Trial by Trial at One Binding Site: A Minibinder Against a Campylobacter Reductase

We start with two sequences. The target is the NADPH-dependent 7-cyano-7-deazaguanine reductase from Campylobacter geochelonis, or possibly one domain of it.

Target: MKKVIFFVAVALFVAGCSYQNAPKEPTQQAVVKEDVINFVGPYDLTLELRSSDNWESATLADNSDAVYKLKRAPSGSGIYLENEDGVSIHFKENYGIVELVKGKPINVDIIK

The binder is a 72-residue helical minibinder.

Starting binder: QQHQQQEEEEEILIKLLLRLLEQGKRREVRRIIRRIKDPRVRRKLKRHVVNYLRRTGAPESEIREYYDEFNQ

Modelled complex:
């Protein structure tokens, strides 16, 4: 059962009927600053790495909607993130190395 | 509505292909790939199949074989 039936009962109105428009009070979500890096690799690989905590953690997504959650780990240079499943990415100024399987590095370039 | 139905059909097809790959039924996967003629659908299937092969550790030669099959 994957369908969540949202009745966003936001169709109030009221009030105002007609107006239509009690304006919906805008949802003030805090704007979370995300840093995003896009990578390209062989055989049409693209990756998107997102972080909102200065790379202490990140979400890596590939171009088939697979998503990996990663956490920063020590490195001598650049930024290195990994998870318990052996997925990792290590990146610097203009390139990175991703392992979707531990021990199988894939060279990727950062898209500017 | 038609876009939603097309997307649902495409997701079913992706799941079928990935299940056949998991079962090692490569000839069946290739037969299905050859029948899909719509370039948009072929590109979508290519992304999912090639990425599945990457995340399951397939050798580069197998990745290239499927990549080339989708590009025919």
């Amino acid at each position: 059962m994957k369908k969540v039936i949202f009745f966003v009962a936001v169709a109030l109105f009221v009030a105002g009927c007609s107006y239509q428009n009690a304006p919906k009070e805008p949802t003030q979500q805090a704007v979370v600053k995300e840093d995003v890096i896009n990578f390209v690799g062989p055989y049409d690989l693209t990756l998107e790495l997102r972080s909102s905590d200065n790379w202490e953690s990140a979400t890596l997504a590939d171009n088939s909607d697979a998503v990996y959650k990663l956490k920063r780990a020590p490195s001598g240079s650049g930024i290195y993130l990994e998870n318990e499943d052996g997925v990792s990415i290590h990146f610097k100024e203009n390139y990175g190395i991703v392992e979707l399987v531990k021990g199988k590095p894939i060279n990727v370039d950062i898209i500017k | 509505q038609q876009h939603q139905q097309q997307e649902e059909e495409e997701e079913i097809l992706i799941k079928l292909l990935l299940r056949l790959l998991e079962q090692g039924k490569r000839r069946e996967v290739r037969r299905i790939i050859r029948r899909i003629k719509d370039p948009r659908v072929r590109r979508k299937l290519k992304r999912h199949v090639v990425n599945y092969l990457r995340r399951t550790g397939a050798p580069e030669s197998e990745i290239r074989e499927y990549y080339d099959e989708f590009n025919q």

Everything reported here, structures and outcomes alike, is a model's prediction and not a laboratory measurement.

Now the site. On the target, the strands contribute P42, L45, D62, D65, A66, Y68 and I106, and the loops contribute Y43, D44, N63, S64, L100, V101 and K104. So there is an exposed aromatic ring at Y43, an acidic group at D44, and a polar patch at N63 and S64.

The binder meets this surface with its helices 3 and 4 and the loop between them. On helix 3, K46 forms a salt bridge with the target's D44, R47 hydrogen-bonds to the backbone of N63, H48 rests on S64, and N51 hydrogen-bonds to N63 and S64 while touching D62. Further along, R54 hydrogen-bonds to the backbone of P42 and Y43 and lies against L45 and L100. In the loop, the backbone of G57 hydrogen-bonds to K104. On helix 4, E60 and R64 each hydrogen-bond to Y43, I63 leans on it, and Y67 covers Y43 and D44 with a hydrogen bond to D44. This starting design is our first incumbent.

Trial 1 is a single replacement in a binder loop, K25->R. The variant's affinity for the target is estimated to be far lower than that of the incumbent, which stays. K25 has no steady contact with the target, and the model finds no pose it trusts for the variant. Both side chains are positively charged, so the contacts leave this drop unexplained.

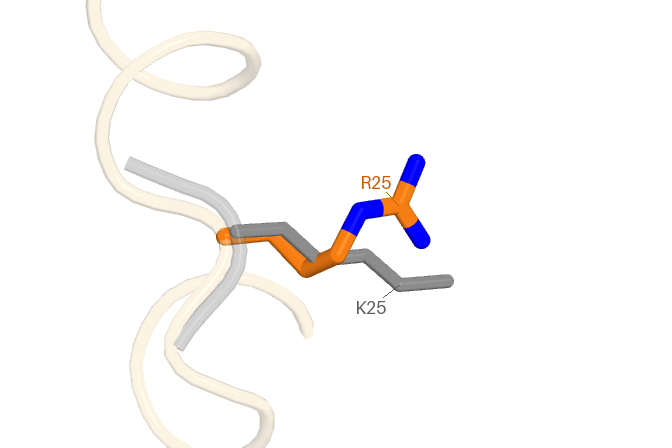
K25->R in close-up, with the old side chain in gray and the new one in orange; target residues would be blue, but none is close enough to be drawn. In every panel, a dashed line is a polar contact in that particular model; the text counts only contacts that most of the models share.

Trial 2 goes to helix 4 with E62->V. Per the model, binding after this replacement, relative to the incumbent, moves sharply downward, and the incumbent is kept. E62 also lacks a steady target contact, and again the prediction settles on no reliable pose. The change swaps a charged side chain for a greasy one, but nothing at the interface tells us why that should cost so much.

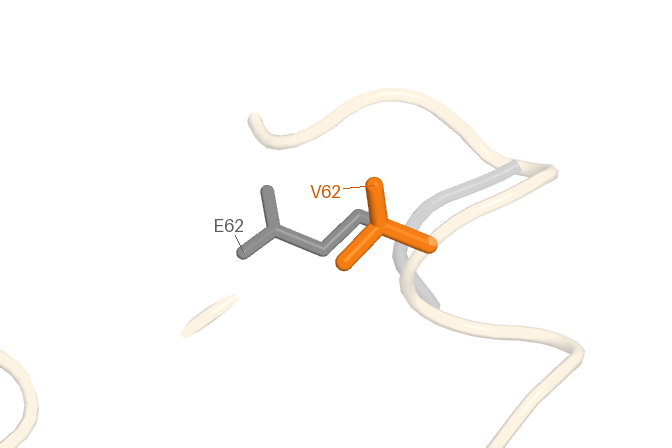
E62->V in close-up, laid onto the earlier design's pose, with no target residue close enough to be drawn.

Trial 3 makes four replacements together: H48->Q and V50->A on helix 3, E60->K and R64->N on helix 4. For this variant, we'd expect binding to be far weaker than the incumbent's, so nothing is carried forward. Before the change, H48 rests on the target's S64, V50 just grazes Y43, and E60 and R64 both hydrogen-bond to Y43. Afterwards no dependable pose remains. Three of the four positions face Y43, so disturbing that cluster may be the problem, but the trial cannot say which replacement matters.

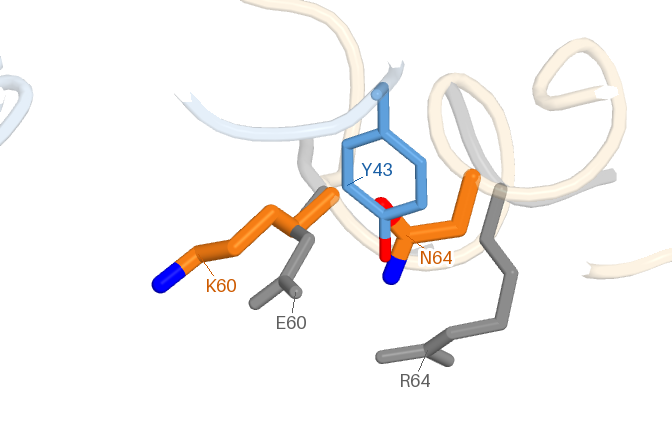
E60->K and R64->N in close-up, laid onto the earlier design's pose, with the target's Y43.

Trial 4 is one replacement on helix 4, Y67->H. Predicted affinity after Y67->H stands far below that of the incumbent, which holds its place. Y67 lies over the target's Y43 and D44 and hydrogen-bonds to D44; with histidine, the model no longer commits to a pose. Histidine is aromatic and polar too, but its ring is smaller and has no hydroxyl, so it probably cannot fully stand in for tyrosine.

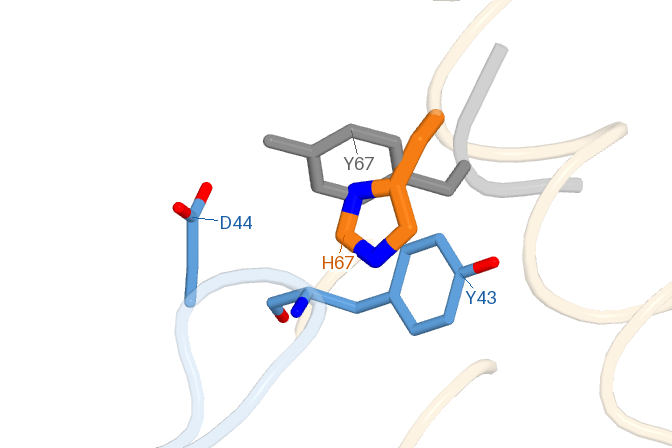
Y67->H in close-up, laid onto the earlier design's pose, with the target's Y43 and D44.

Trial 5 combines R55->F on helix 3, G57->S in the loop, and I63->N and R64->E on helix 4. With these in the binder, it is likely a much poorer binder than the incumbent, and we go back to the incumbent. R55 had only light contact with a group of target residues including D62 and L100, the backbone of G57 hydrogen-bonded to K104, and I63 and R64 both touched Y43. The variant gets no trustworthy pose. Putting polar asparagine where I63 met an aromatic ring may contribute, though four changes at once hide the cause.

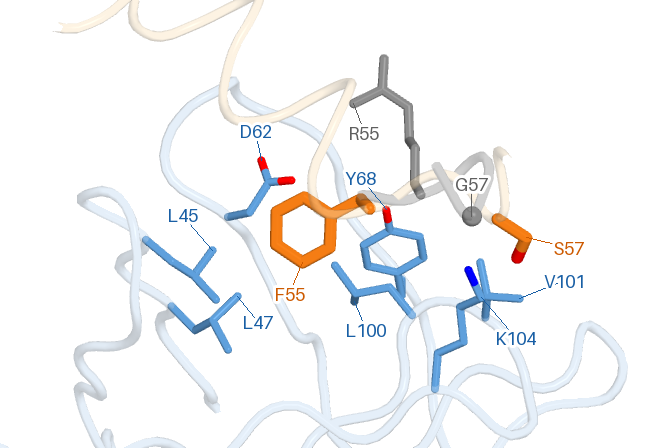
R55->F and G57->S in close-up, laid onto the earlier design's pose, with the target's L45, L47, D62, Y68, L100, V101 and K104.

Trial 6 also brings four replacements: V29->A on helix 2, I36->V in a loop, R54->I on helix 3 and R64->E on helix 4. There is reason to expect that this set makes binding to the target stronger, and the variant becomes the incumbent. V29 and I36 have no steady target contact before or after. R54 gives up its hydrogen bonds to the backbone of P42 and Y43, and I54 sits against Y43 instead, while E64 keeps both the contact and the hydrogen bond that R64 made there. Around them, R47 shifts to D44 and the backbone of Y43, and R55 reaches L100, but K46 loses its salt bridge with D44 and N51 its contact with D62. A greasy side chain beside an aromatic ring is a plausible gain, but the four replacements share the credit.

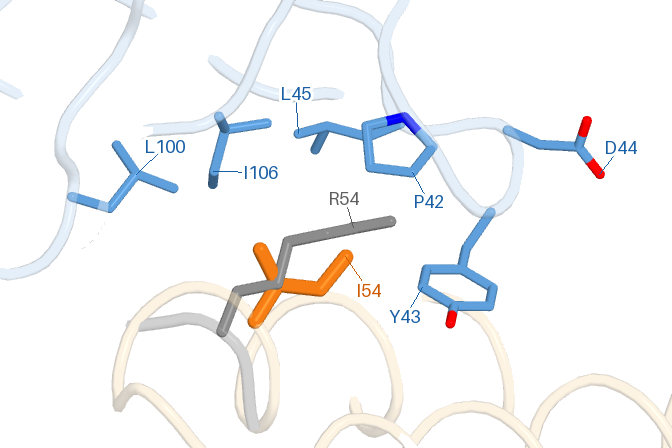
R54->I in close-up, with the target's P42, Y43, D44, L45, L100 and I106.

Trial 7 builds on that design with Y66->I on helix 4. The variant's affinity for the target is estimated to be higher than that of the incumbent, so Y66->I is carried forward. Neither side chain at 66 has a steady target contact. The changes appear elsewhere: K46 regains its salt bridge with D44, R47 returns to the backbone of N63, and V50 now presses on Y43, while E64 loses its hydrogen bond to Y43 but still touches it. The effect looks indirect, and the recovered salt bridge is one possible contributor.

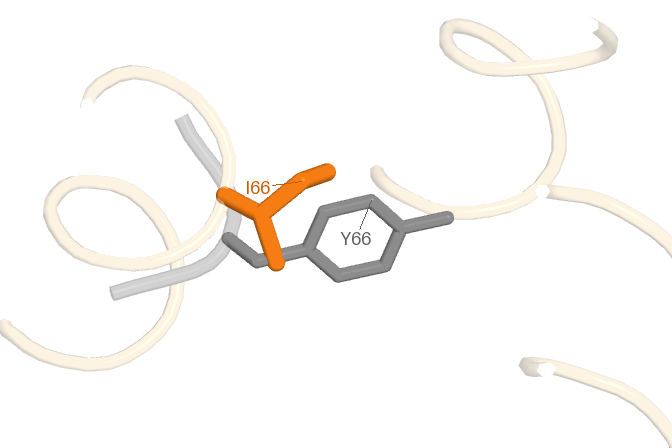
Y66->I in close-up, with no target residue close enough to be drawn.

Trial 8 is R30->K on helix 2. Per the model, binding after R30->K, relative to the incumbent, moves neither up nor down, and the incumbent remains. Position 30 has no steady target contact with either residue, and the positive charge is kept, which fits a neutral result.

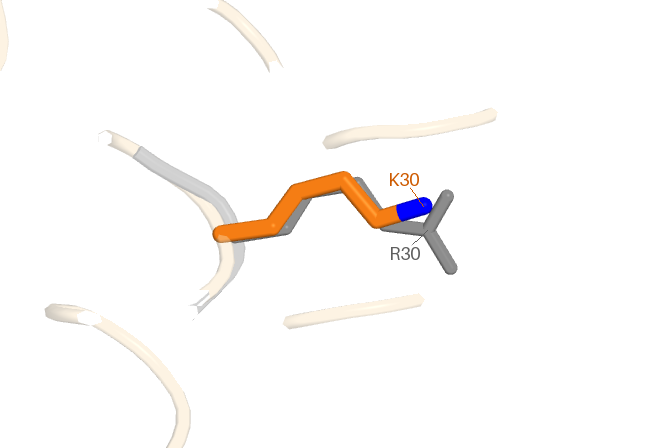
R30->K in close-up, with no target residue close enough to be drawn.

Trial 9 joins R47->E and V50->Y on helix 3 with I63->Q and Y67->P on helix 4. For this variant, we'd expect binding to be far weaker than the incumbent's, and the incumbent stays. R47 was hydrogen-bonding to the backbone of N63, V50 and I63 were against Y43, and Y67 was on Y43 and D44. No credible pose survives. Turning R47 acidic near the target's D44 is one likely source of trouble, among four that cannot be separated.

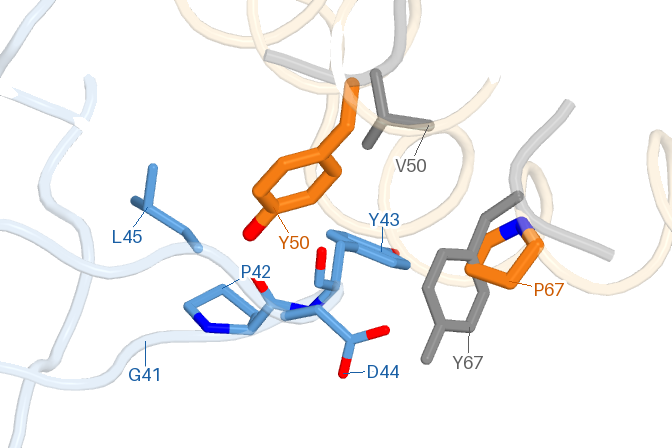
Y67->P and V50->Y in close-up, laid onto the earlier design's pose, with the target's G41, P42, Y43, D44 and L45.

Trial 10 is R43->E on helix 3. Predicted affinity after R43->E stands about level with that of the incumbent, which is retained. R43 had no steady target contact, whereas E43 puts a negative charge near D44. That should be mildly unfavorable, but the repulsion is presumably too weak to shift the prediction.

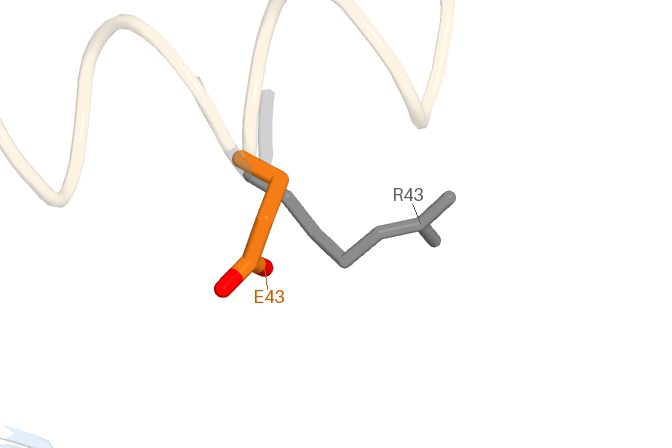
R43->E in close-up, with no target residue close enough to be drawn.

Trial 11 is F70->P, near the end of helix 4. With F70->P, the design is likely on par with the incumbent, which we keep. Position 70 itself has no steady target contact either way. Elsewhere, R47 moves to D44 and the backbone of Y43, giving up N63; K46 loses its salt bridge with D44, V50 leaves Y43, and E11 comes near the like-charged D65. These gains and losses may roughly cancel.

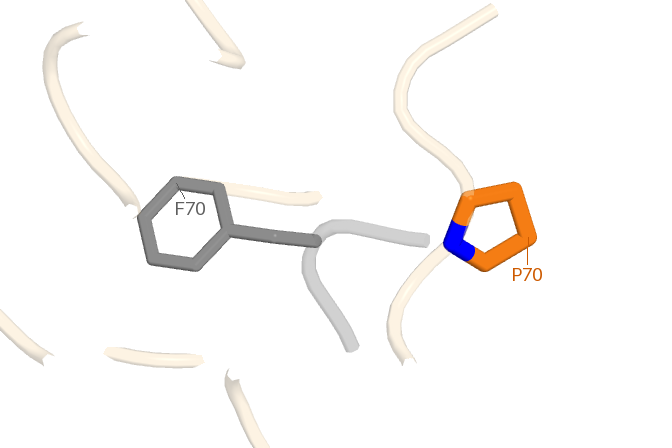
F70->P in close-up, with the old binder laid onto the new pose and no target residue close enough to be drawn.

Trial 12 is K15->Q on helix 1. There is reason to expect that K15->Q makes binding to the target neither stronger nor weaker, so the incumbent continues. The replacement removes a positive charge, but neither side chain has a steady target contact, so there is little for it to disturb.

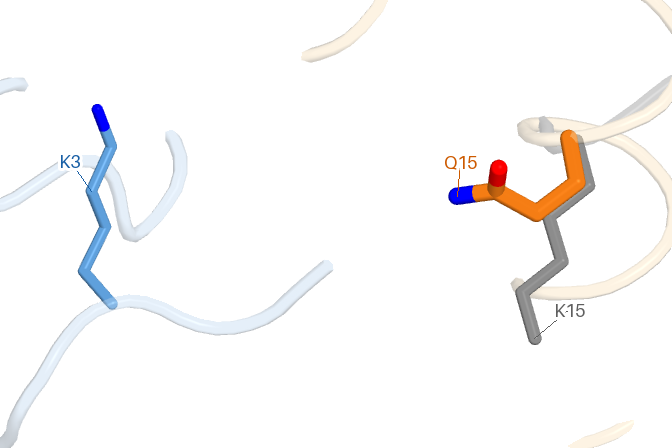
K15->Q in close-up, with the target's K3.

Trial 13 combines R47->E and I54->V on helix 3 with E64->K and Y67->I on helix 4. The variant's affinity for the target is estimated to be far lower than that of the incumbent, which survives. I54 and E64 had been touching Y43, R47 was bonded to the backbone of N63, and Y67 was bonded to D44. The model gives no firm pose. Isoleucine at 67 has neither an aromatic ring nor a hydroxyl, a probable loss, though the other three replacements may also contribute.

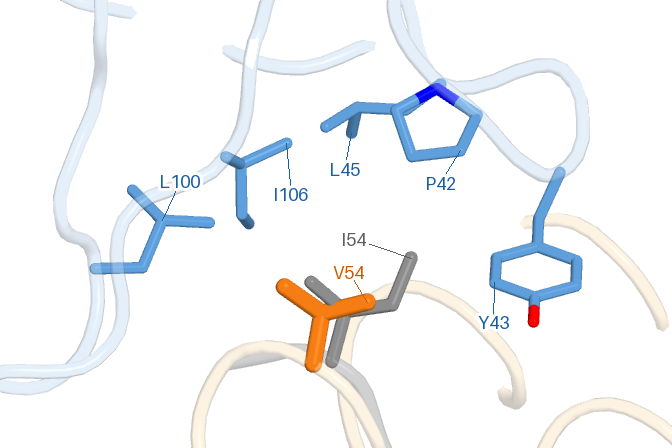
I54->V in close-up, laid onto the earlier design's pose, with the target's P42, Y43, L45, L100 and I106.

Trial 14 is E11->N on helix 1. Per the model, binding after E11->N, relative to the incumbent, moves neither up nor down, and the incumbent stands. Neither residue has a steady target contact, so losing the negative charge seems to matter little here.

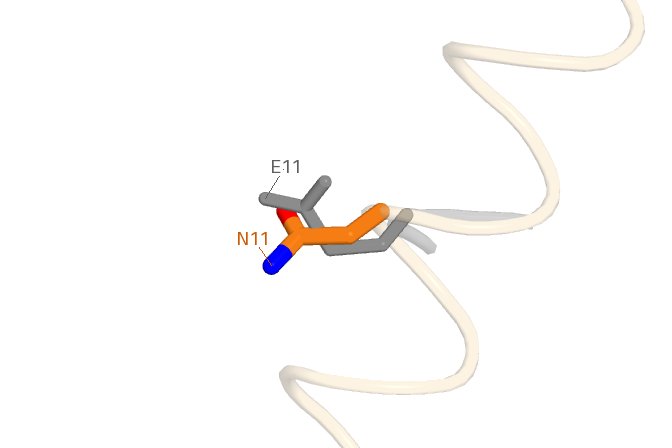
E11->N in close-up, with no target residue close enough to be drawn.

Trial 15 is A58->V in the loop before helix 4. For the A58->V variant, we'd expect binding to be weaker than the incumbent's, and it is not adopted. Both alanine and valine only brush K104, but R55 loses its contact with L100. The bulkier valine may disturb its surroundings slightly.

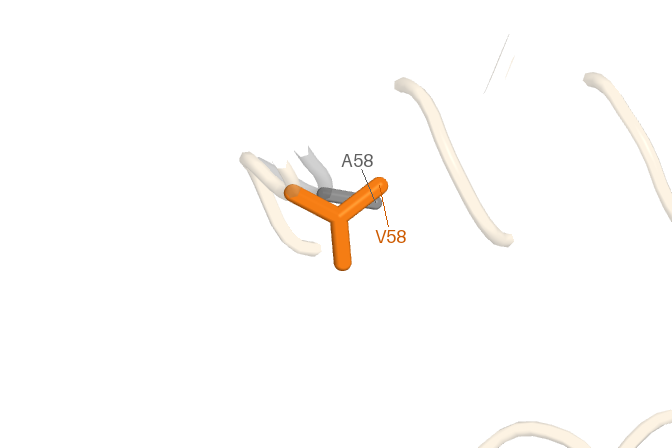
A58->V in close-up, with no target residue close enough to be drawn.

Trial 16 replaces four residues on helix 4: E60->L, I63->M, E64->V and Y67->F. Predicted affinity after this set stands far below that of the incumbent, which stays in place. All four positions were touching Y43, with E60 hydrogen-bonded to it and Y67 to D44. The model offers no convincing pose. The new side chains are all largely nonpolar and cannot replace those hydrogen bonds, a likely but unproven cause.

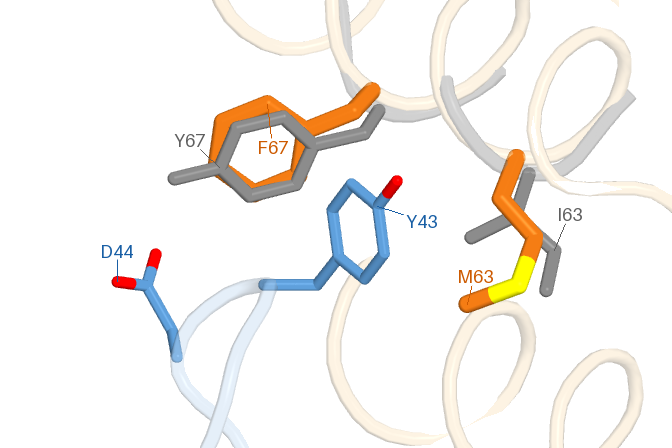
Y67->F and I63->M in close-up, laid onto the earlier design's pose, with the target's Y43 and D44.

Trial 17 is V50->I on helix 3. With V50->I, the design is likely a poorer binder than the incumbent, which is kept. V50 sits firmly against Y43, while I50 only skims it, even though N51 picks up a contact with D62. The extra bulk of isoleucine may fit less well at this spot.

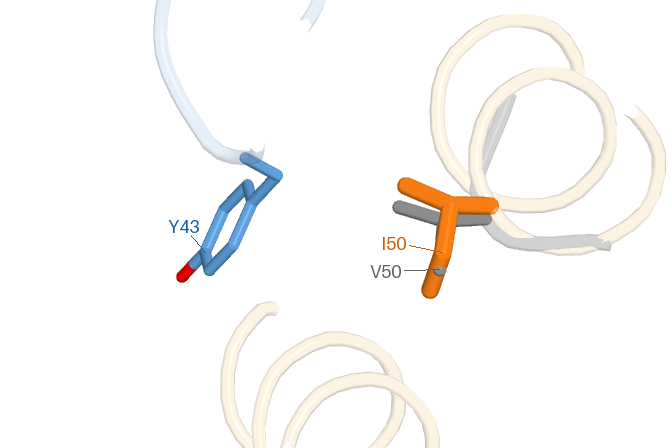
V50->I in close-up, with the target's Y43.

The overall best is therefore the design from trial 7, which carries V29->A, I36->V, R54->I, R64->E and Y66->I and is predicted to bind better than the start.

Final binder: QQHQQQEEEEEILIKLLLRLLEQGKRREARRIIRRVKDPRVRRKLKRHVVNYLIRTGAPESEIEEIYDEFNQ

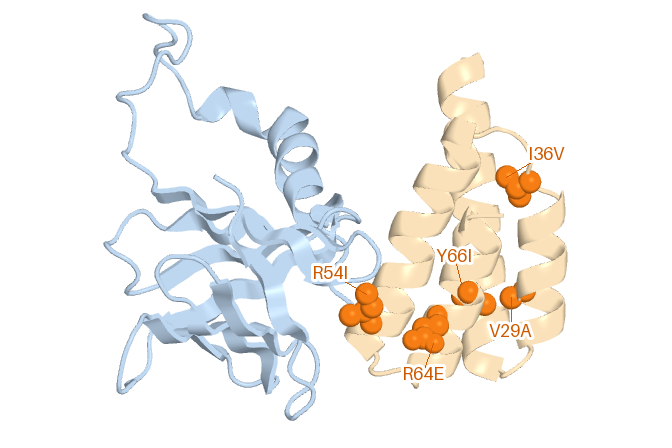
The whole final complex, with the target in pale blue, the binder in pale orange, and the side chains that differ from the start as orange spheres.

What does this target want from a binder? The predictions favor a helix 4 face built around the target's Y43 and D44. Y67 is the clearest position: histidine alone is predicted to be very costly, and proline, isoleucine and phenylalanine all appear in sets that fail badly. That favors a large aromatic ring with a hydroxyl. Beside it, E60 supplies a polar partner for Y43 and I63 a greasy one; their replacements fared poorly, but always in company, so the case for each is weaker. Position 64 is less settled, since glutamate appears in both a losing set and a winning one.

On helix 3, the predictions favor basic residues near D44, with K46 forming the salt bridge and R47 reaching the backbone of N63. Glutamate at 47 is best avoided, although it was only tried alongside other changes. N51 and H48 serve the polar patch at N63 and S64. Valine suits position 50 better than isoleucine, and isoleucine at 54 is compatible with the best design, though its own share is unknown. In the loop, the predictions favor leaving G57 alone for its backbone bond to K104 and keeping A58 small.

Finally, distance from the target is no guarantee of safety. Replacements at 11, 15, 30, 43 and 70 look neutral and Y66->I looks helpful, yet K25->R and E62->V are predicted to be very damaging for reasons the contacts do not reveal.